# Fitting a nanobody to a MoaD family protein

An arginine sits in a surface loop of the target, a MoaD family protein from a Desulfobacteraceae bacterium. It shares the site with other basic residues and with a hydrophobic patch on the strands.

Target sequence: MKIRVKGYLTVRKAMNGQASLEIEAEELTVTELLEMLCNRYGEDLRCMIFDPETQGQSQDIKILVNGRHFRHLPEGLDSRLKDGDEVSIFPLMAGG

Starting nanobody: EVQLVESGGGLVQPGGSLRLSCAASGFSFDDFGNAWFRQAPGKEREGVSGIDPSGGSTYYADSVKGRFTISSDNAKNTVYLQMNSLRPEDTAVYYCARRLDGTIGDLDDEDALYWGKGTLVTVSS

Modelled complex:
């Protein structure tokens, strides 16, 4: 299964400036994908994506799957990704 | 710094027309669609219209179909909403928002990434 990941603005910078990344895996949830990215790119990205106090997804970013907020998925962040899915990660309050 | 600036609001008589503009700056929006939302006093914000990144696909709420037209000028990083045959119930603050695809089946504001500050449209005699 192939998943495309796009980081934007400060998230892209934390991903070493890489605008798009292709991930190959057999089965992944959204959360598992996010953990793989944090393991690959380190603590700067992890602190953007996860709130260190709650360990949950940070309120300072927005995560979209195929252009829709992950709340539209049946199980939210625990939902399984499908072949060809695109996951986009944006900082909220960008620029300011 | 990402900025969206709406303009073109004002006071207009019923049956009149206005053209709203939304100019974007601070980041390339080549892959982004646009959506217009509005919020009347005392009401929930609602989706009005959307357009995909290429400008080829559009969406309209039933209440505005046939009266409003969304368009884009990607060279100017600007999106427009032409509002014709305006009615008093169109009175609202109109917001421009960027989302990856402005034409996905509904206009859920949770899918929007960046918002303008709004421009007021008043339709009154």
């Amino acid at each position: 299964m192939k998943i495309r990941v796009k980081g934007y603005l400060t998230v892209r910078k934390a991903m070493n400036g890489q605008a798009s990344l292709e991930i190959e895996a057999e089965e992944l949830t959204v959360t598992e994908l996010l953990e793989m990215l944090c393991n690959r790119y380190g603590e700067d990205l992890r602190c953007m994506i996860f709130d260190p106090e709650t360990q949950g997804q940070s309120q300072d970013i927005k995560i979209l799957v195929n252009g829709r907020h992950f709340r539209h998925l049946p199980e939210g962040l625990d939902s399984r990704l499908k072949d060809g899915d695109e996951v986009s990660i944006f900082p909220l309050m960008a620029g300011g | 710094e990402v900025q969206l600036v709406e303009s073109g609001g004002g006071l207009v008589q019923p049956g009149g027309s206005l053209r709203l503009s939304c100019a974007a700056s601070g980041f390339s929006f080549d892959d982004f669609g646009n959506a217009w939302f509005r919020q009347a006093p005392g009401k929930e914000r609602e989706g009005v219209s959307g357009i995909d990144p290429s400008g080829g696909s559009t969406y309209y709420a039933d209440s505005v179909k046939g009266r409003f037209t969304i368009s884009s000028d990607n060279a100017k990083n600007t999106v427009y909403l032409q509002m014709n045959s305006l009615r008093p119930e169109d009175t609202a603050v109109y917001y421009c928002a960027r989302r990856l695809d402005g034409t996905i089946g509904d206009l859920d504001d949770e899918d929007a990434l960046y918002w303008g500050k709004g421009t007021l449209v008043t339709v009154s005699s």

Numbering runs sequentially along each chain and follows no antibody scheme. All structures here are computed, and each change in binding reflects a model's assessment of the interface, not a measurement.

The arginine is the target's R68, and the nanobody meets it with CDR3. Each step makes swaps in the baseline, the best nanobody so far.

## 1. F32I/D111E/L113R

The binder's F32, in CDR1, rests on target F90. In CDR3, D111 forms a salt bridge with target R68 and a hydrogen bond to the H69 backbone, while L113 lies against target K62, L64 and F90.

Together the swaps are predicted to weaken binding greatly. The variant cannot be placed reliably, so its contacts are unknown. Arginine at 113 plausibly suits neither the hydrophobic patch nor the positive K62.

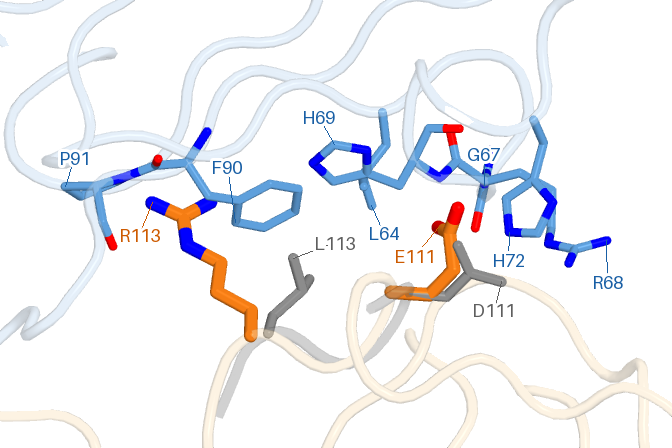
D111E and L113R overlaid on the baseline pose near target R68, L64 and F90, with old side chains gray, new ones orange and target residues blue. Here and below, any dashes link polar atoms that lie close in one sampled model; the discussion ignores those that don't recur across predictions.

## 2. D111V/Y114Q

D111 pairs with target R68, and Y114, also in CDR3, touches target L9, F90 and A94.

This pair is predicted to weaken binding, and no dependable pose emerges. Valine cannot form a salt bridge and glutamine has no ring to pack, so either swap could be responsible.

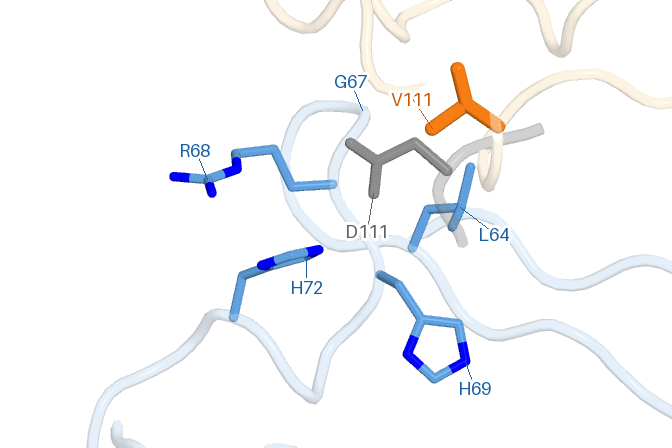
D111V beside target R68, H69 and H72.

## 3. S54F/G102S/D106G

S54 in CDR2 and G102 in CDR3 make no steady contact. CDR3's D106 forms a salt bridge with target R68.

The prediction is weaker binding, with uncertain placement. Losing the bridge is the simplest explanation, though moving glycines around may also reshape the loop.

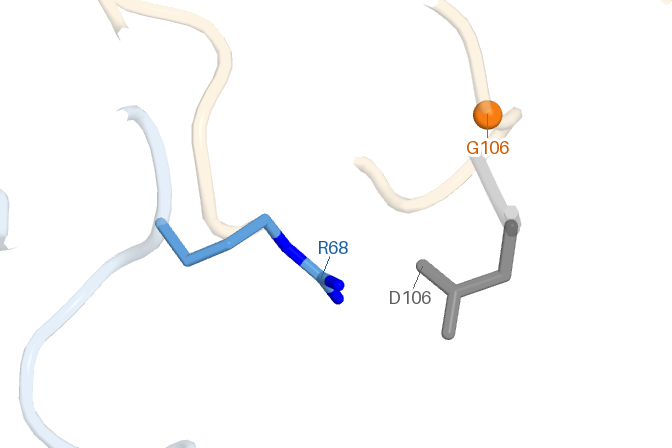
D106G overlaid on the baseline pose beside target R68.

## 4. F32Y/D111T

F32, which touches target F90, gains a hydroxyl. D111, the partner of target R68 and H69, becomes threonine.

Binding is predicted to weaken, and the new contacts are unresolved. Threonine can hydrogen-bond but carries no charge, so polarity alone may not be enough at 111. The tyrosine could also contribute.

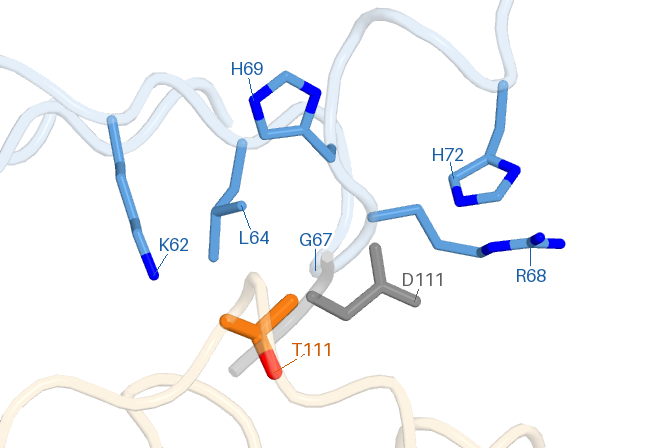
D111T among target R68, H69 and H72.

## 5. R99E/L100A

In CDR3, R99 sits near the like charge of target R68, and L100 contacts target L64, G67 and F90.

The swaps are predicted to weaken binding and leave the pose in doubt. Reversing the charge might relieve repulsion, but trimming the leucine may cost more in packing, or R99 may support its own loop.

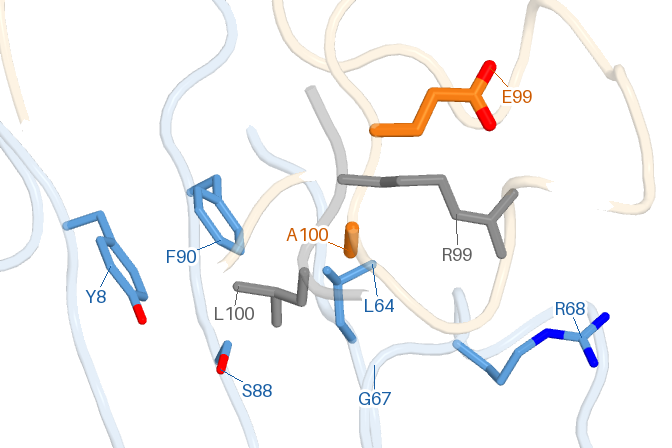
R99E and L100A near target L64, G67, R68 and F90.

## 6. D106G/L113S

D106 bridges to target R68, and L113 covers target K62, L64 and F90.

Predicted binding weakens sharply, with no trustworthy pose. Step 3 also contains D106G and loses less, which suggests that small, polar serine leaves the patch poorly covered. The accompanying swaps differ, so the comparison is imperfect.

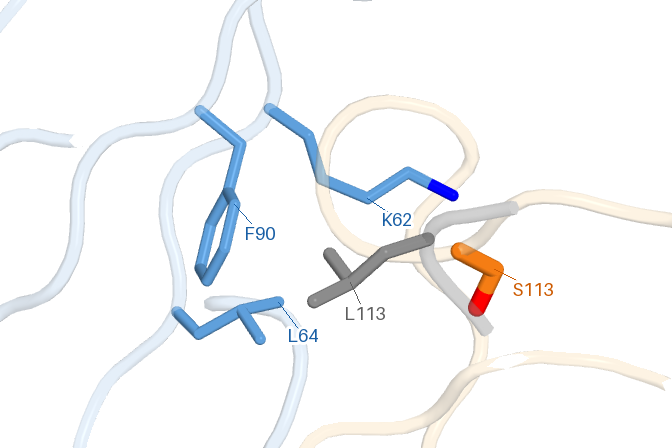
L113S overlaid on the baseline pose against target K62, L64 and F90.

## 7. D106G/D111R

Both of these binder aspartates form salt bridges with target R68.

Replacing them is predicted to weaken binding. The geometry is unclear, but the likely reason is electrostatic: R68 loses its acidic partners and is offered a positive charge.

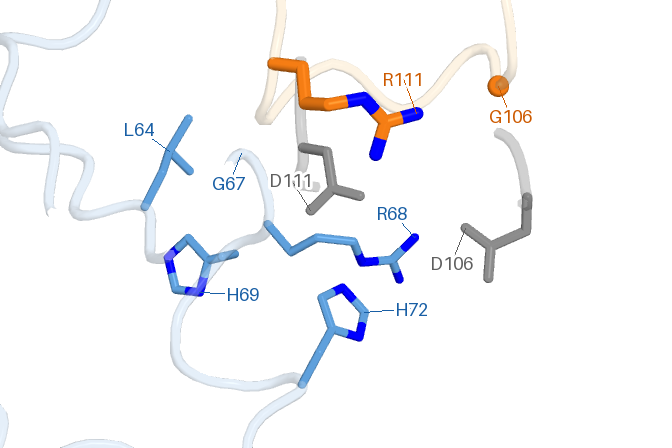
D106G and D111R around target R68 and H69.

## 8. F32L/L113F

The binder's F32 and L113 both touch target F90, and L113 also reaches K62 and L64.

The exchange weakens predicted binding and yields no settled pose. Both positions stay hydrophobic, so shape probably matters at one or both.

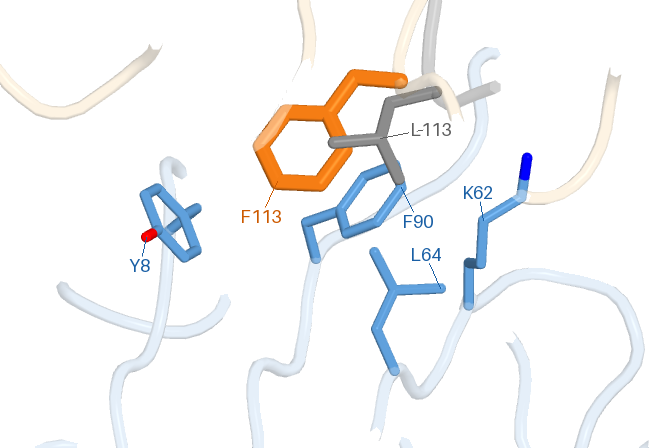
L113F near target Y8, K62, L64 and F90.

## 9. D111Y/A112M

D111 engages target R68 and H69. Its neighbour A112 makes a backbone hydrogen bond to target K62.

These larger residues are predicted to weaken binding. Without a reliable pose, lost charge and added crowding remain equally reasonable explanations.

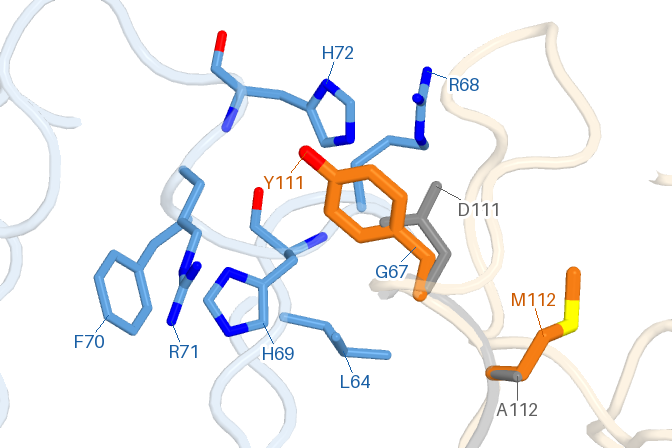
D111Y and A112M overlaid on the baseline pose near target L64, R68, H69 and H72.

## 10. P53G/R99Q/L107P

P53 in CDR2 and L107 in CDR3 have no lasting target contact, while R99 lies close to target R68.

Modelled binding weakens and the placement is doubtful. The contacts do not explain this, although removing one proline and adding another may disturb the loops. The starting nanobody is still the baseline.

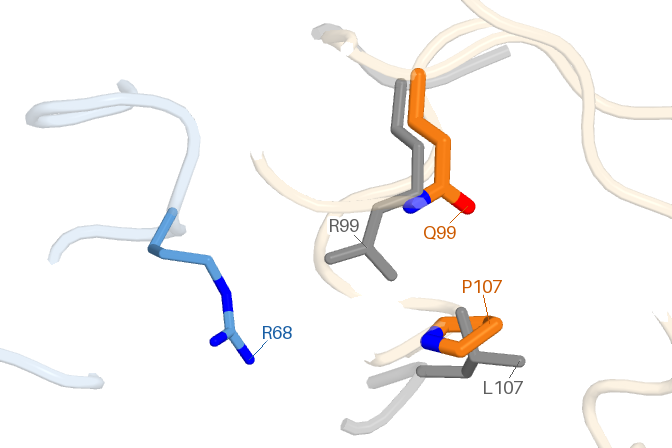
R99Q and L107P with target R68.

## 11. D52N/G102T/Y114I

D52 in CDR2 and G102 make no consistent contact, and Y114 leans on target L9, F90 and A94.

This combination is predicted to strengthen binding, and all three swaps enter the baseline. None of the new residues touches the target steadily, and the binder's L100 loses its contact with target F90, so the contacts do not account for the gain. A change in loop conformation is possible, but no single swap can take the credit.

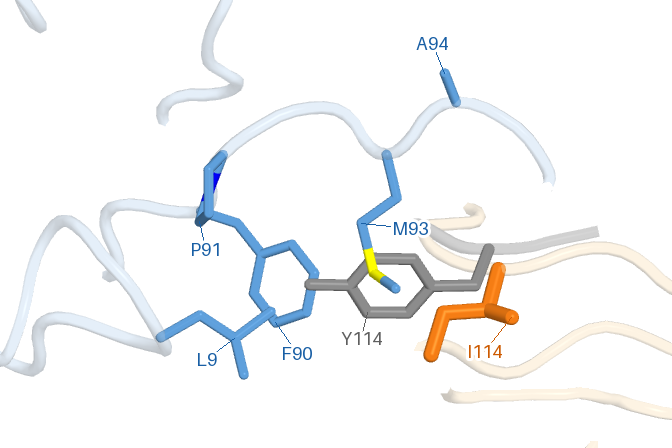
Y114I near target L9, F90 and A94.

## 12. D109E/E110I

In CDR3, D109 only grazes target K62. E110 makes a backbone hydrogen bond to K62 and, in this baseline, lies against target H69 and R71.

The pair is predicted to strengthen binding greatly, and both swaps are carried forward. E109 still just brushes K62, and I110 keeps the contacts of E110. The hydrogen bond to target H72 passes from the binder's D108 to D111. Isoleucine may fit better against the histidine ring and the arginine's hydrocarbon stem, though its effect cannot be separated from that of D109E.

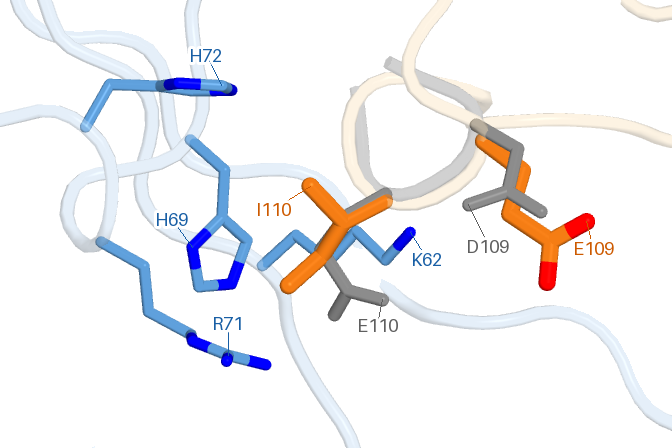
D109E and E110I beside target K62, H69, R71 and H72.

## 13. R99Q/I110L/D111P

R99 is near target R68, I110 rests on target H69 and R71, and D111 now engages target R68, H69 and H72.

Against the new baseline, predicted binding is far weaker and the pose is unreliable. Proline is the likeliest cause, since it removes the carboxylate and constrains the backbone between residues that hydrogen-bond to target K62.

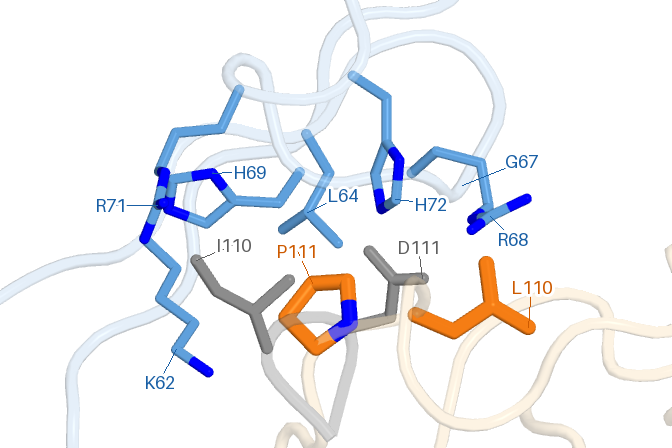
I110L and D111P overlaid on the baseline pose near target K62, R68, H69 and R71.

## 14. I110Y/D111Q

I110, against target H69 and R71, becomes aromatic. D111, paired with target R68, becomes an amide.

Binding is predicted to weaken substantially, with no clear arrangement of the complex. Glutamine cannot replace the salt bridge, and tyrosine may be too bulky at 110.

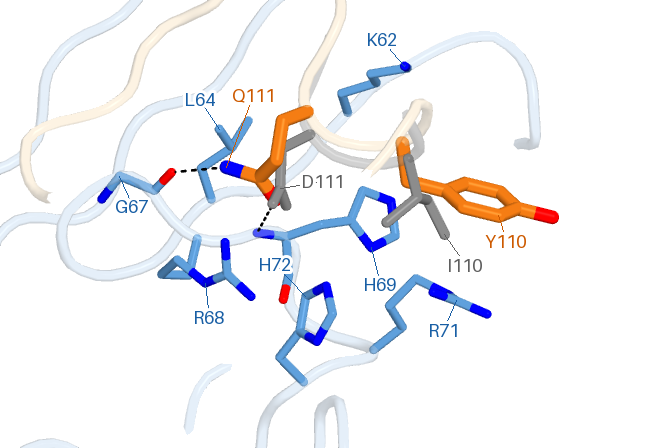
I110Y and D111Q among target R68, H69, R71 and H72.

## 15. D101P/E109D/I110L

CDR3's D101 lightly contacts target G67, E109 skims target K62, and I110 sits on target H69 and R71.

The swaps are predicted to weaken binding markedly, leaving the contacts undefined even though D111 is intact. Proline may distort CDR3, or the other two swaps may undo the gain of step 12.

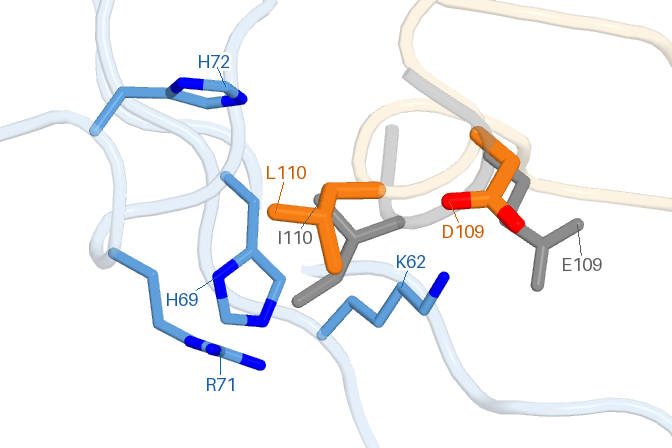
E109D and I110L overlaid on the baseline pose beside target K62, H69 and R71.

## 16. D101Y/D106G/D111R

D101 grazes target G67. D106 and D111 bridge to target R68, and D111 also hydrogen-bonds to H69 and H72.

Predicted binding weakens steeply, and the variant has no convincing pose. As in step 7, trading acidic partners for a positive charge near R68 probably hurts. The tyrosine's share is unknown.

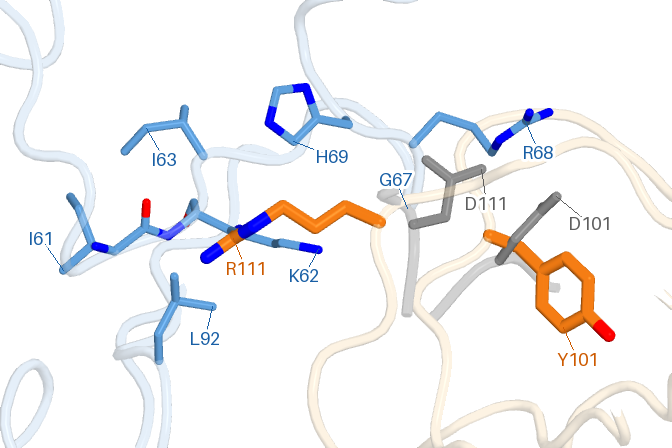
D101Y and D111R overlaid on the baseline pose near target K62, G67, R68 and H69.

## What this target wants

The best design comes from step 12. It carries D52N/G102T/D109E/E110I/Y114I and is predicted to bind far more strongly than the start, with moderate confidence in the modelled interface.

Final nanobody: EVQLVESGGGLVQPGGSLRLSCAASGFSFDDFGNAWFRQAPGKEREGVSGINPSGGSTYYADSVKGRFTISSDNAKNTVYLQMNSLRPEDTAVYYCARRLDTTIGDLDEIDALIWGKGTLVTVSS

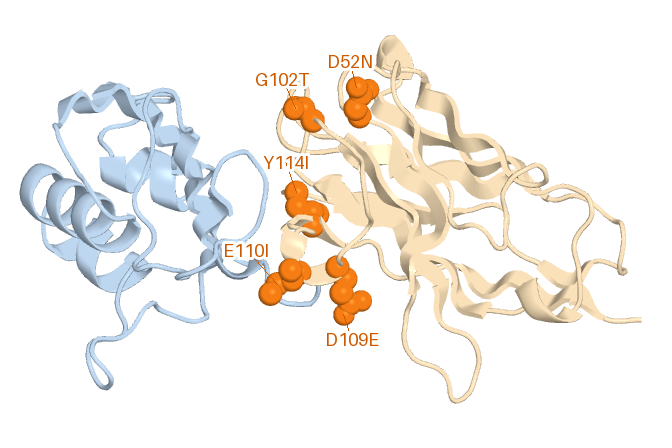
The whole final complex, with the target pale blue, the binder pale orange and side chains that differ from the start as orange spheres.

No swap is tested alone, so preferences at single positions are inferences. The predictions favor aspartates at binder positions 106 and 111, facing target R68, with D111 also hydrogen-bonding to H72 and the H69 backbone. They favor isoleucine at 110 against target H69 and R71, together with glutamate at 109. The backbone at 110 and 112 holds target K62.

On the hydrophobic patch, the predictions favor leucine at 113 over target L64 and F90, and phenylalanine at 32 against target Y8 and F90. In the final model, the binder's I114 also reaches F90, while its F27, L100 and W115 touch target L9, G67 and G96, respectively.

The predictions argue against removing the acids around R68, putting polar or charged residues at 113, and adding prolines to CDR3. Even conservative swaps at 32, 111 and 113, and leucine at 110, appear only in variants with weaker predicted binding, as do replacements of R99 despite its like charge.